Engineer: The target is a bacterial single-stranded DNA-binding protein: MDVNKAIVLGRLIKDPVAKSLPTGAEISIFTLATNYVWKDAKSKEKKENVEFHPVVCWGRIAKVANKYLTKGSQIYLEGRLKTRNWEDKSGQKHYKTEIVASEMNMLGGGKKKEEKKQDELANEEITIEEVPVDNNEK

The starting nanobody, numbered sequentially along its chain, is: QLQLVESGGGLVQAGGSMRLSCAASRNIDRLNVGWHRQAPGKQRELVAKIIREFGFYADSVKGRFTISRDNTKNTVYLQMNSLKVEDTAVYYCAAMEFLELKYYWGQGTQVTVSS

Predicted complex (target, then binder):
């Protein structure tokens, strides 16, 4: 049994791009930024690295994302990695790895949209840690 | 409908420990569950949150508080250690479902830390 799972908590760098297929399927496309901050052991300077995660949403998740998410919105996202490729007109191959969303929890932030509620984690004051989960059988 | 019931609050001396519980009326696996607090004259602030197995903490409580859950009891816990007088507040359990914006709140439980 193989595992393909991506989990990110981050903020949208721009508003989602909404798309509809001729079949009526709804798509939302956006990029999440995640920050990693540490202090350099020698210089004592704060260091920062930002990673960008392209995301594709389908169906209900896409409808929710298109309706409520904006630049700066913070979300918790689960999905799977999918790498697509294509060839340009010069014959050169290109690759792009995206997260295909399966679960999403909106945490707030960004510009307000209709019916949006906020549960934003403060950027600079919240530290992410893994904690024990007691999953007993029922 | 989701109901949340807090328990475990009370009076404790500074430096002491206390554990709060938040019992949910249904399964918590797909819930964003957190603890917020409101001190007298202050705005309500997020203290800690758990999403799946991941815990998130305000800087003011990092290293002192631990959030956890027991899926078999549909309960989220906040273990508070090294308590300070400034931790005195009413603590509220709050939850939101994935893909929803609807927030559910408990009634709150008083935590008083005496010097």
């Amino acid at each position: 049994m193989d595992v393909n799972k991506a989990i990110v908590l981050g903020r949208l760098i721009k508003d989602p791009v909404a798309k509809s297929l001729p079949t009526g399927a709804e798509i939302s496309i956006f990029t999440l930024a995640t920050n990693y901050v540490w202090k350099d052991a020698k210089s004592k300077e704060k260091k920062e690295n930002v990673e960008f995660h392209p995301v594709v949403c389908w169906g209900r998740i896409a409808k929710v994302a298109n309706k409520y998410l904006t630049k700066g919105s913070q979300i918790y996202l689960e999905g799977r990695l999918k790498t697509r490729n294509w060839e340009d007109k010069s014959g050169q191959k290109h690759y792009k790895t995206e997260i295909v969303a399966s679960e999403m929890n909106m945490l707030g932030g960004g510009k307000k949209k209709e019916e949006k509620k906020q549960d934003e984690l403060a950027n600079e004051e919240i530290t992410i840690e893994e904690v024990p989960v007691d999953n007993n059988e029922k | 409908q989701l109901q949340l019931v807090e328990s475990g609050g009370g009076l404790v001396q500074a430096g002491g420990s206390m554990r709060l519980s938040c019992a949910a009326s249904r399964n918590i696996d797909r819930l964003n569950v957190g603890w917020h607090r409101q001190a007298p004259g202050k705005q309500r602030e997020l203290v800690a949150k758990i999403i799946r197995e991941f815990g998130f903490y305000a800087d003011s409580v990092k290293g002192r508080f631990t959030i956890s859950r027991d899926n078999t009891k549909n309960t989220v816990y906040l273990q508070m250690n090294s308590l300070k007088v400034e931790d005195t507040a009413v603590y509220y359990c709050a939850a939101m479902e994935f893909l929803e914006l609807k927030y559910y709140w408990g009634q709150g439980t008083q935590v008083t830390v005496s010097s």

Analyst: Every structure and every effect on binding here is computed, not measured.

Engineer: Following F56L/F98R, how does the binder compare with the starting design?

Analyst: It is predicted to bind better and becomes the incumbent. In CDR2, F56 lies against target L9, L121, I126 and I128, whereas the smaller leucine keeps only I126. In CDR3, R98 stays against target N105 and turns a packing contact with E103 into a salt bridge. Binder R30 also gains a salt bridge to target E78, while binder E100 loses one to target R60. Better charge pairing may outweigh the lost contacts, but neither mutation is isolated.

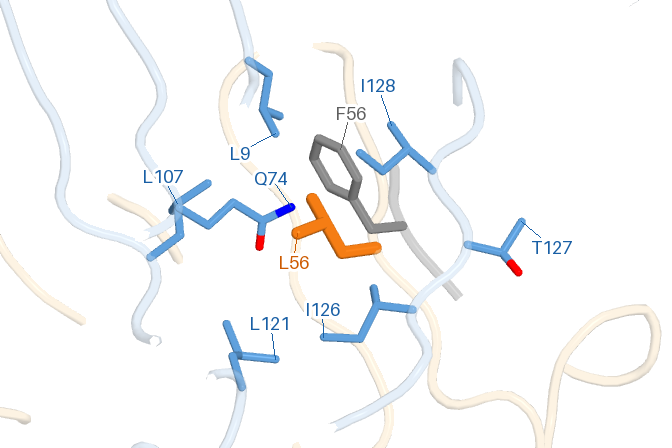
F56L is shown with the old side chain gray, the new one orange and target residues, including L9, L121, I126 and I128, blue. In every panel, a dashed line is a polar contact in that particular model; the text goes by what most predictions agree on, which may be fewer bonds.

Engineer: Would R30N be expected to bind less well than the incumbent?

Analyst: Yes, much weaker binding is predicted. In CDR1, R30 forms salt bridges with target E78 and E103. The short, neutral asparagine keeps the backbone hydrogen bond to target N105 but loses both bridges, suggesting that this acidic patch needs a long, positive partner.

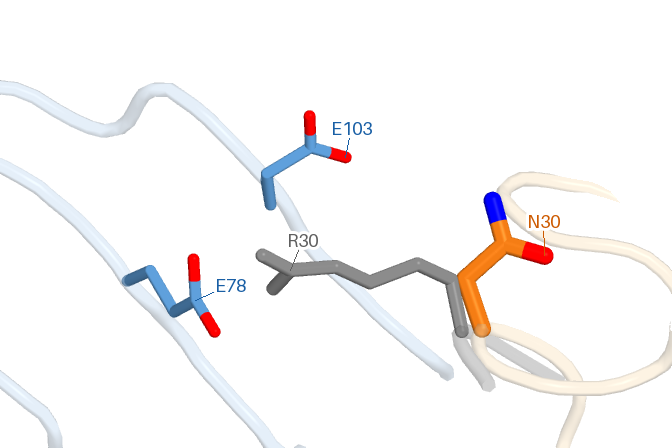
R30N is shown beside target E78 and E103.

Engineer: True or false: K49L/L99R is predicted to bind less tightly than the incumbent.

Analyst: True, predicted binding is far weaker, and no reliable pose emerges. In the incumbent, K49 in CDR2 only grazes target L107, while L99 in CDR3 nestles against target R60, I61, V64 and M104. Arginine would bring charge into a largely hydrophobic site beside another arginine, though either mutation could be responsible.

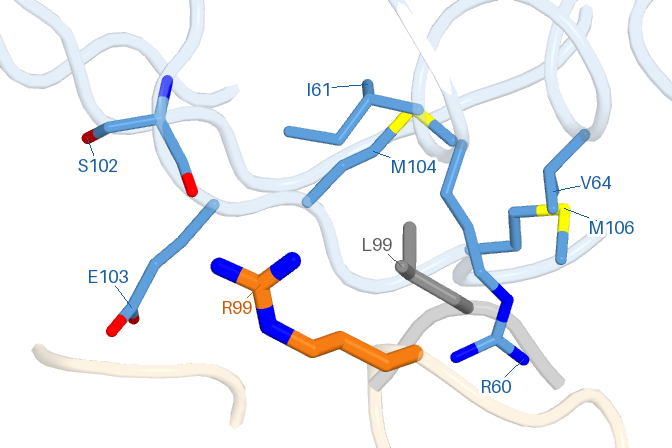
L99R is laid onto the earlier pose near target R60, I61, V64 and M104.

Engineer: With L56Q, is the binder predicted to become less sticky toward the target?

Analyst: No, it is predicted to be about equally sticky, so the incumbent stays. Glutamine keeps leucine's contact with target I126 and adds I128. Elsewhere, hydrogen bonds are traded: binder R52 gains one to target Y76, while binder N32 and Y57 lose theirs to target M106 and T127. Position 56 apparently tolerates this polar side chain.

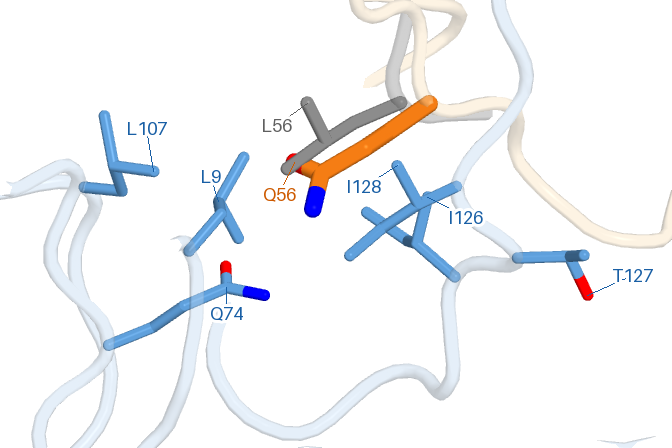
L56Q appears with target L9, I126 and I128.

Engineer: Following I51K, how does modelled binding compare with the incumbent's?

Analyst: It is predicted to be far worse. In CDR2, I51 rests against target Y76 and N105. The lysine variant cannot be placed with confidence, so its contacts are unknown, but burying a charge where a hydrophobic side chain sat is a likely cost.

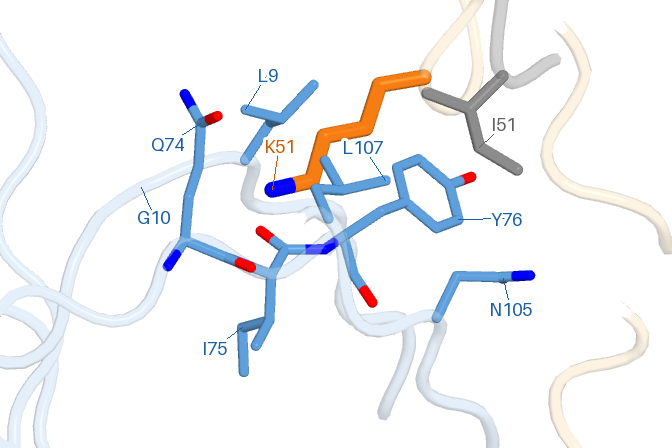
I51K is overlaid on the earlier pose near target Y76, N105 and L107.

Engineer: Would R52I/L56Q be expected to bind less well?

Analyst: Yes, much weaker binding is expected, with no dependable pose. In CDR2, R52 lies against target Y76 and pairs with E78, while binder L56 touches target I126. Since L56Q alone changes little, suspicion falls on R52I, which cannot make the salt bridge.

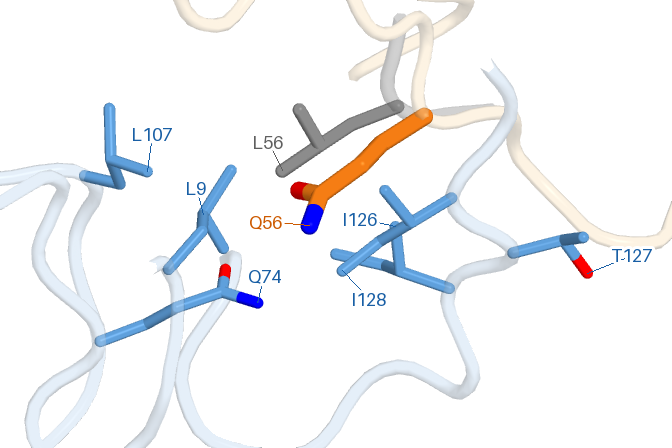
L56Q is laid onto the earlier pose beside target L9, I126 and I128.

Engineer: True or false: R30H/I50V is computed to bind less tightly than the incumbent.

Analyst: True, it is predicted to bind far less tightly, and its placement is uncertain. Histidine is shorter than arginine and mostly neutral, so it probably cannot hold target E78 and E103, echoing R30N. However, valine also trims the CDR2 side chain that meets target V131, and the two effects cannot be separated.

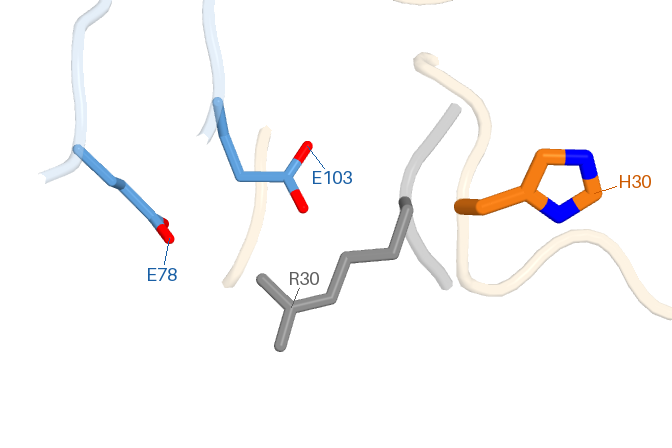
R30H appears beside target E78 and E103.

Engineer: Is G55L expected to make the binder less sticky?

Analyst: Yes, far less sticky in the prediction, with no convincing bound arrangement. G55 in CDR2 makes a backbone hydrogen bond with target E129, part of a strand-like pairing along target T127 to V131. Leucine may crowd that pairing or disfavor a backbone shape that glycine allows.

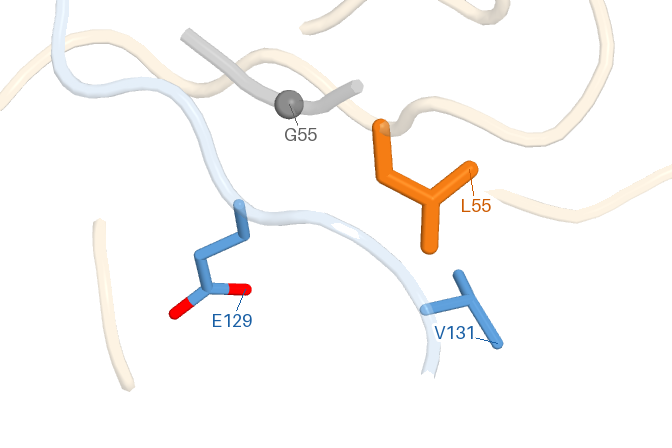
G55L is shown with target E129 and V131.

Engineer: Following R52G/Y57D, how does the binder compare?

Analyst: Its computed binding is far worse, and no trustworthy pose results. Glycine removes the side chain that meets target Y76 and E78. Also in CDR2, Y57 pairs with the backbone of target T127 and covers E129 and V131, so aspartate would replace a broad ring with a negative charge near a glutamate. Both mutations plausibly hurt.

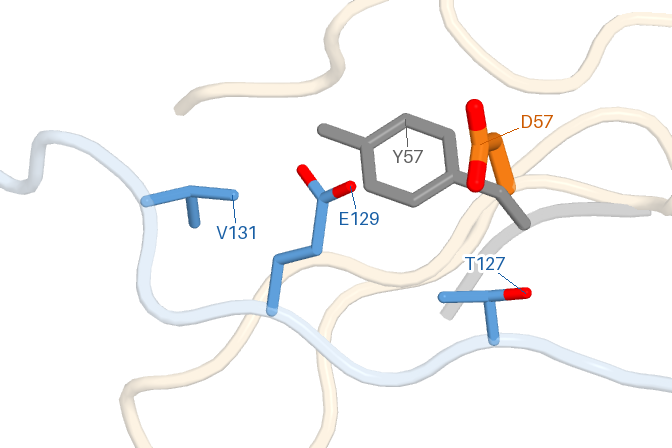
Y57D is overlaid on the earlier pose with target T127, E129 and V131.

Engineer: Would weaker binding be expected from K49L alone?

Analyst: Yes, far weaker binding is predicted, without a settled pose. The lysine's faint contact with target L107 does not explain so large an effect. This mutation is enough to account for the K49L/L99R result, which leaves the effect of L99R unknown.

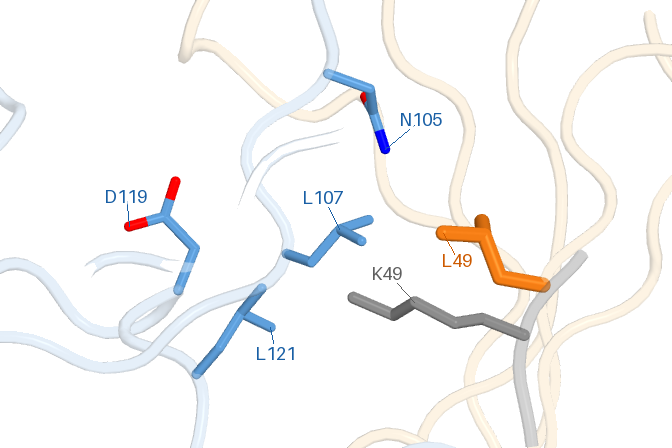
K49L is shown near target N105, L107, D119 and L121.

Engineer: True or false: I51V/F54L is expected to bind less tightly than the incumbent.

Analyst: True, it is predicted to bind less tightly. V51 keeps the contacts with target Y76 and N105 and adds L107. Nearby in CDR2, L54 retains target L9 and Y76 but loses the phenylalanine's contact with E130. The smaller side chains may fill the space around target Y76 less well, though neither can be singled out.

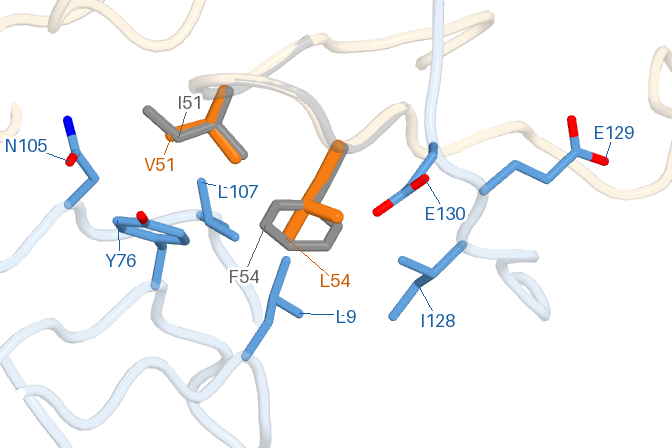
I51V and F54L appear with target L9, Y76, N105, L107 and E130.

Engineer: With N32S, does the modelled binder become less sticky?

Analyst: No, it is predicted to become stickier, and this variant is the new incumbent. In CDR1, N32 hydrogen-bonds to the backbone of target M106 and leans on L107, whereas serine only brushes target N105 and L107. Meanwhile, binder Y103 gains contact with target L121. The smaller residue may let its surroundings settle better, since its own contacts do not explain the gain.

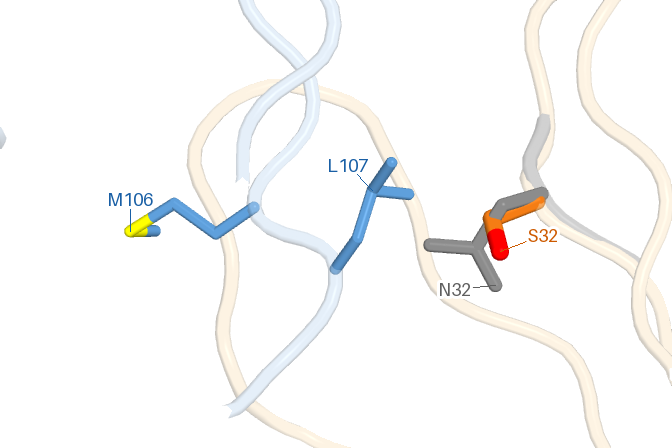
N32S is shown beside target M106 and L107.

Engineer: Following R52E, how does computed binding compare with the incumbent's?

Analyst: It is predicted to be far worse. Glutamate still lies against target Y76, but the salt bridge to E78 gives way to two negative charges close together. Binder R98 picks up a bridge to target E78 and a hydrogen bond to N105, without rescuing the variant. This single mutation supports a need for positive charge at position 52.

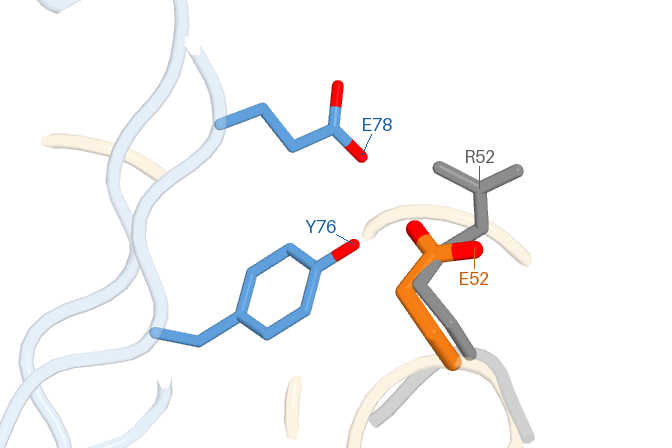
R52E appears with target Y76 and E78.

Engineer: Would L101Y be expected to bind less well?

Analyst: No, comparable binding is expected, and the incumbent stays. Either side chain at this CDR3 position rests on target Y68 and M106, so there seems to be room for a ring but little benefit. Elsewhere, binder R52 gains a salt bridge to target E103, binder R30 loses its bridge to target E78, and binder Y103 leaves target L121.

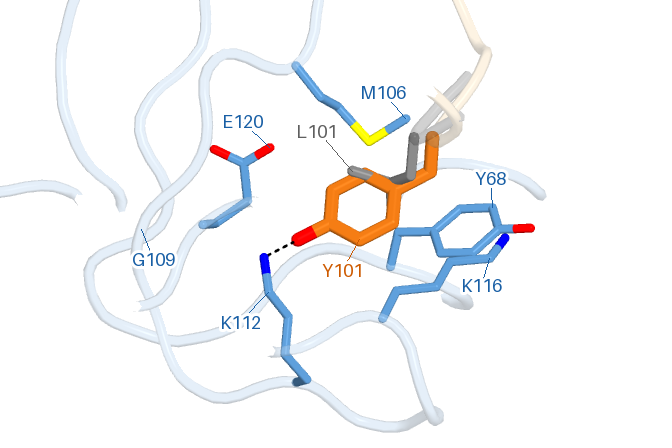
L101Y is shown with target residues including Y68 and M106.

Engineer: True or false: I51N/F54R is predicted to bind less tightly.

Analyst: True, modelled binding is far weaker, and the pose is unresolved. In the incumbent, I51 meets target Y76 and N105, and F54 meets target Y76 and E130. Making both polar probably strips the hydrophobic cover from that tyrosine, whatever arginine might gain from the nearby glutamate.

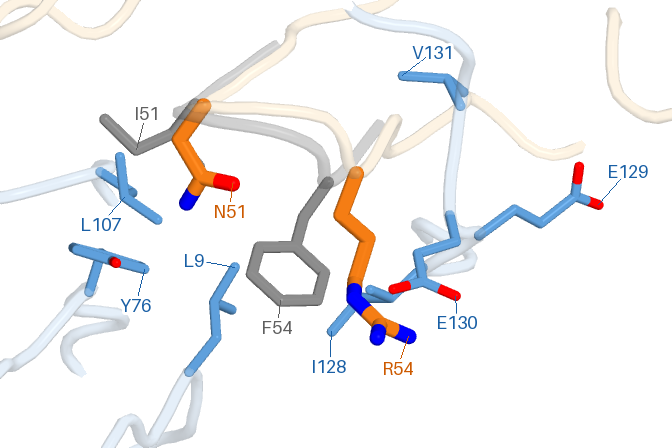
I51N and F54R are laid onto the earlier pose near target L9, Y76 and E130.

Engineer: Is E97T expected to leave the binder less sticky?

Analyst: Yes, it is predicted to be less sticky. Both residues at this CDR3 position hardly reach target N105, yet the pose shifts. Binder R30 loses target E78, and binder I50 and E53 lose target V131, while binder K49 and R52 gain contacts with target L107 and E103, respectively. E97 may help position the binder indirectly.

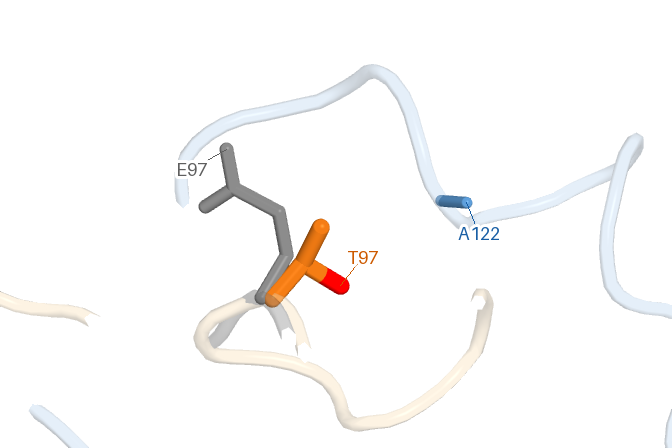
E97T is shown near target A122, with the old binder laid onto the new pose.

Engineer: Following S32G/L56F, how does the binder compare with the incumbent?

Analyst: It is predicted to bind far worse. Glycine loses serine's faint contact with target L107, and the restored F56 keeps target L9 but loses I126. Binder Y103 also leaves target L121, although binder R52 gains a bridge to target E103. A looser CDR1 or an ill-fitting ring could contribute, but these modest changes do not readily explain the size of the drop.

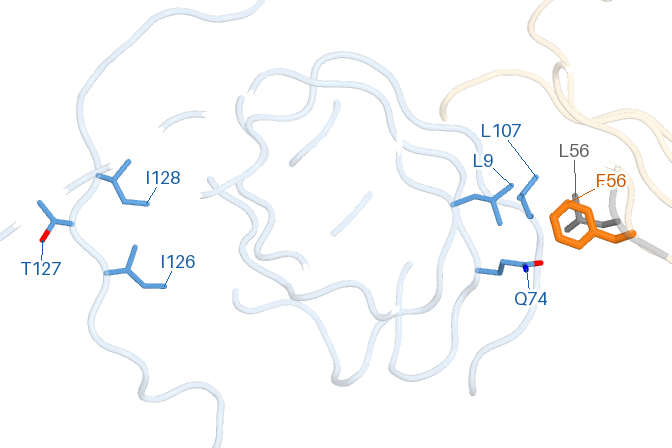
L56F appears beside target L9, I126 and I128.

Engineer: Would L56T/Y57Q be expected to bind less well?

Analyst: Yes, weaker binding is predicted. L56 touches target L9 and I126, and Y57 engages target T127, E129 and V131, but neither replacement holds a lasting contact. The binder shifts, its E53 and G55 lose their backbone bonds to target V131 and E129, and its I50 leaves target V131. The original side chains together may brace the backbone pairing.

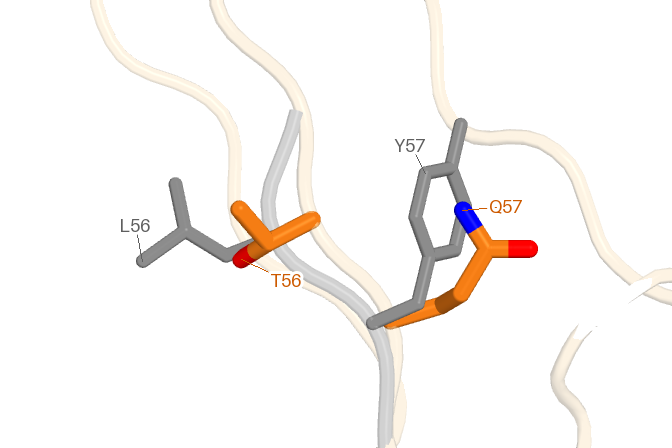
L56T and Y57Q are shown with the old binder laid onto the new pose and no target residue close enough to draw.

Engineer: Which design is best overall?

Analyst: The one carrying N32S/F56L/F98R is predicted to bind better than the start, with moderate confidence in its interface. Its sequence is: QLQLVESGGGLVQAGGSMRLSCAASRNIDRLSVGWHRQAPGKQRELVAKIIREFGLYADSVKGRFTISRDNTKNTVYLQMNSLKVEDTAVYYCAAMERLELKYYWGQGTQVTVSS

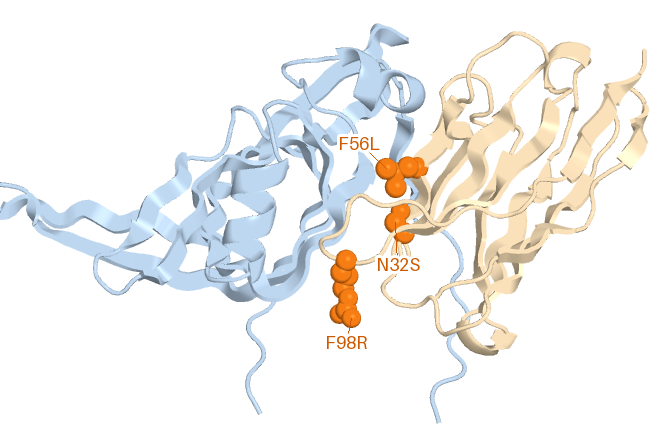
The final complex shows the target in pale blue and the binder in pale orange, with the N32S, F56L and F98R side chains as orange spheres.

Engineer: What does this target want from a binder?

Analyst: The predictions favor long, positive side chains facing target E78 and E103. The evidence is strongest for binder R30 and R52, while R98 is supported only together with L56. They also favor hydrophobic bulk at binder I51 and F54 around target Y76, and an intact CDR2 backbone pairing along target T127 to V131, with glycine at binder position 55 and probably tyrosine at 57.

Elsewhere on the binder, serine is preferred to asparagine at 32, position 56 accepts leucine or glutamine, and 101 accepts leucine or tyrosine. L99 occupies a largely hydrophobic site, though its importance is not isolated. K49, which hydrogen-bonds to the backbone of target L107 in the final model, and E97 are worth keeping despite their sparse contacts.

The predictions argue against removing or reversing the binder's charges at the acidic patch, putting charged or polar residues in place of its I51 and F54 pair, adding bulk at 55, and assuming that a residue with little contact is free to change.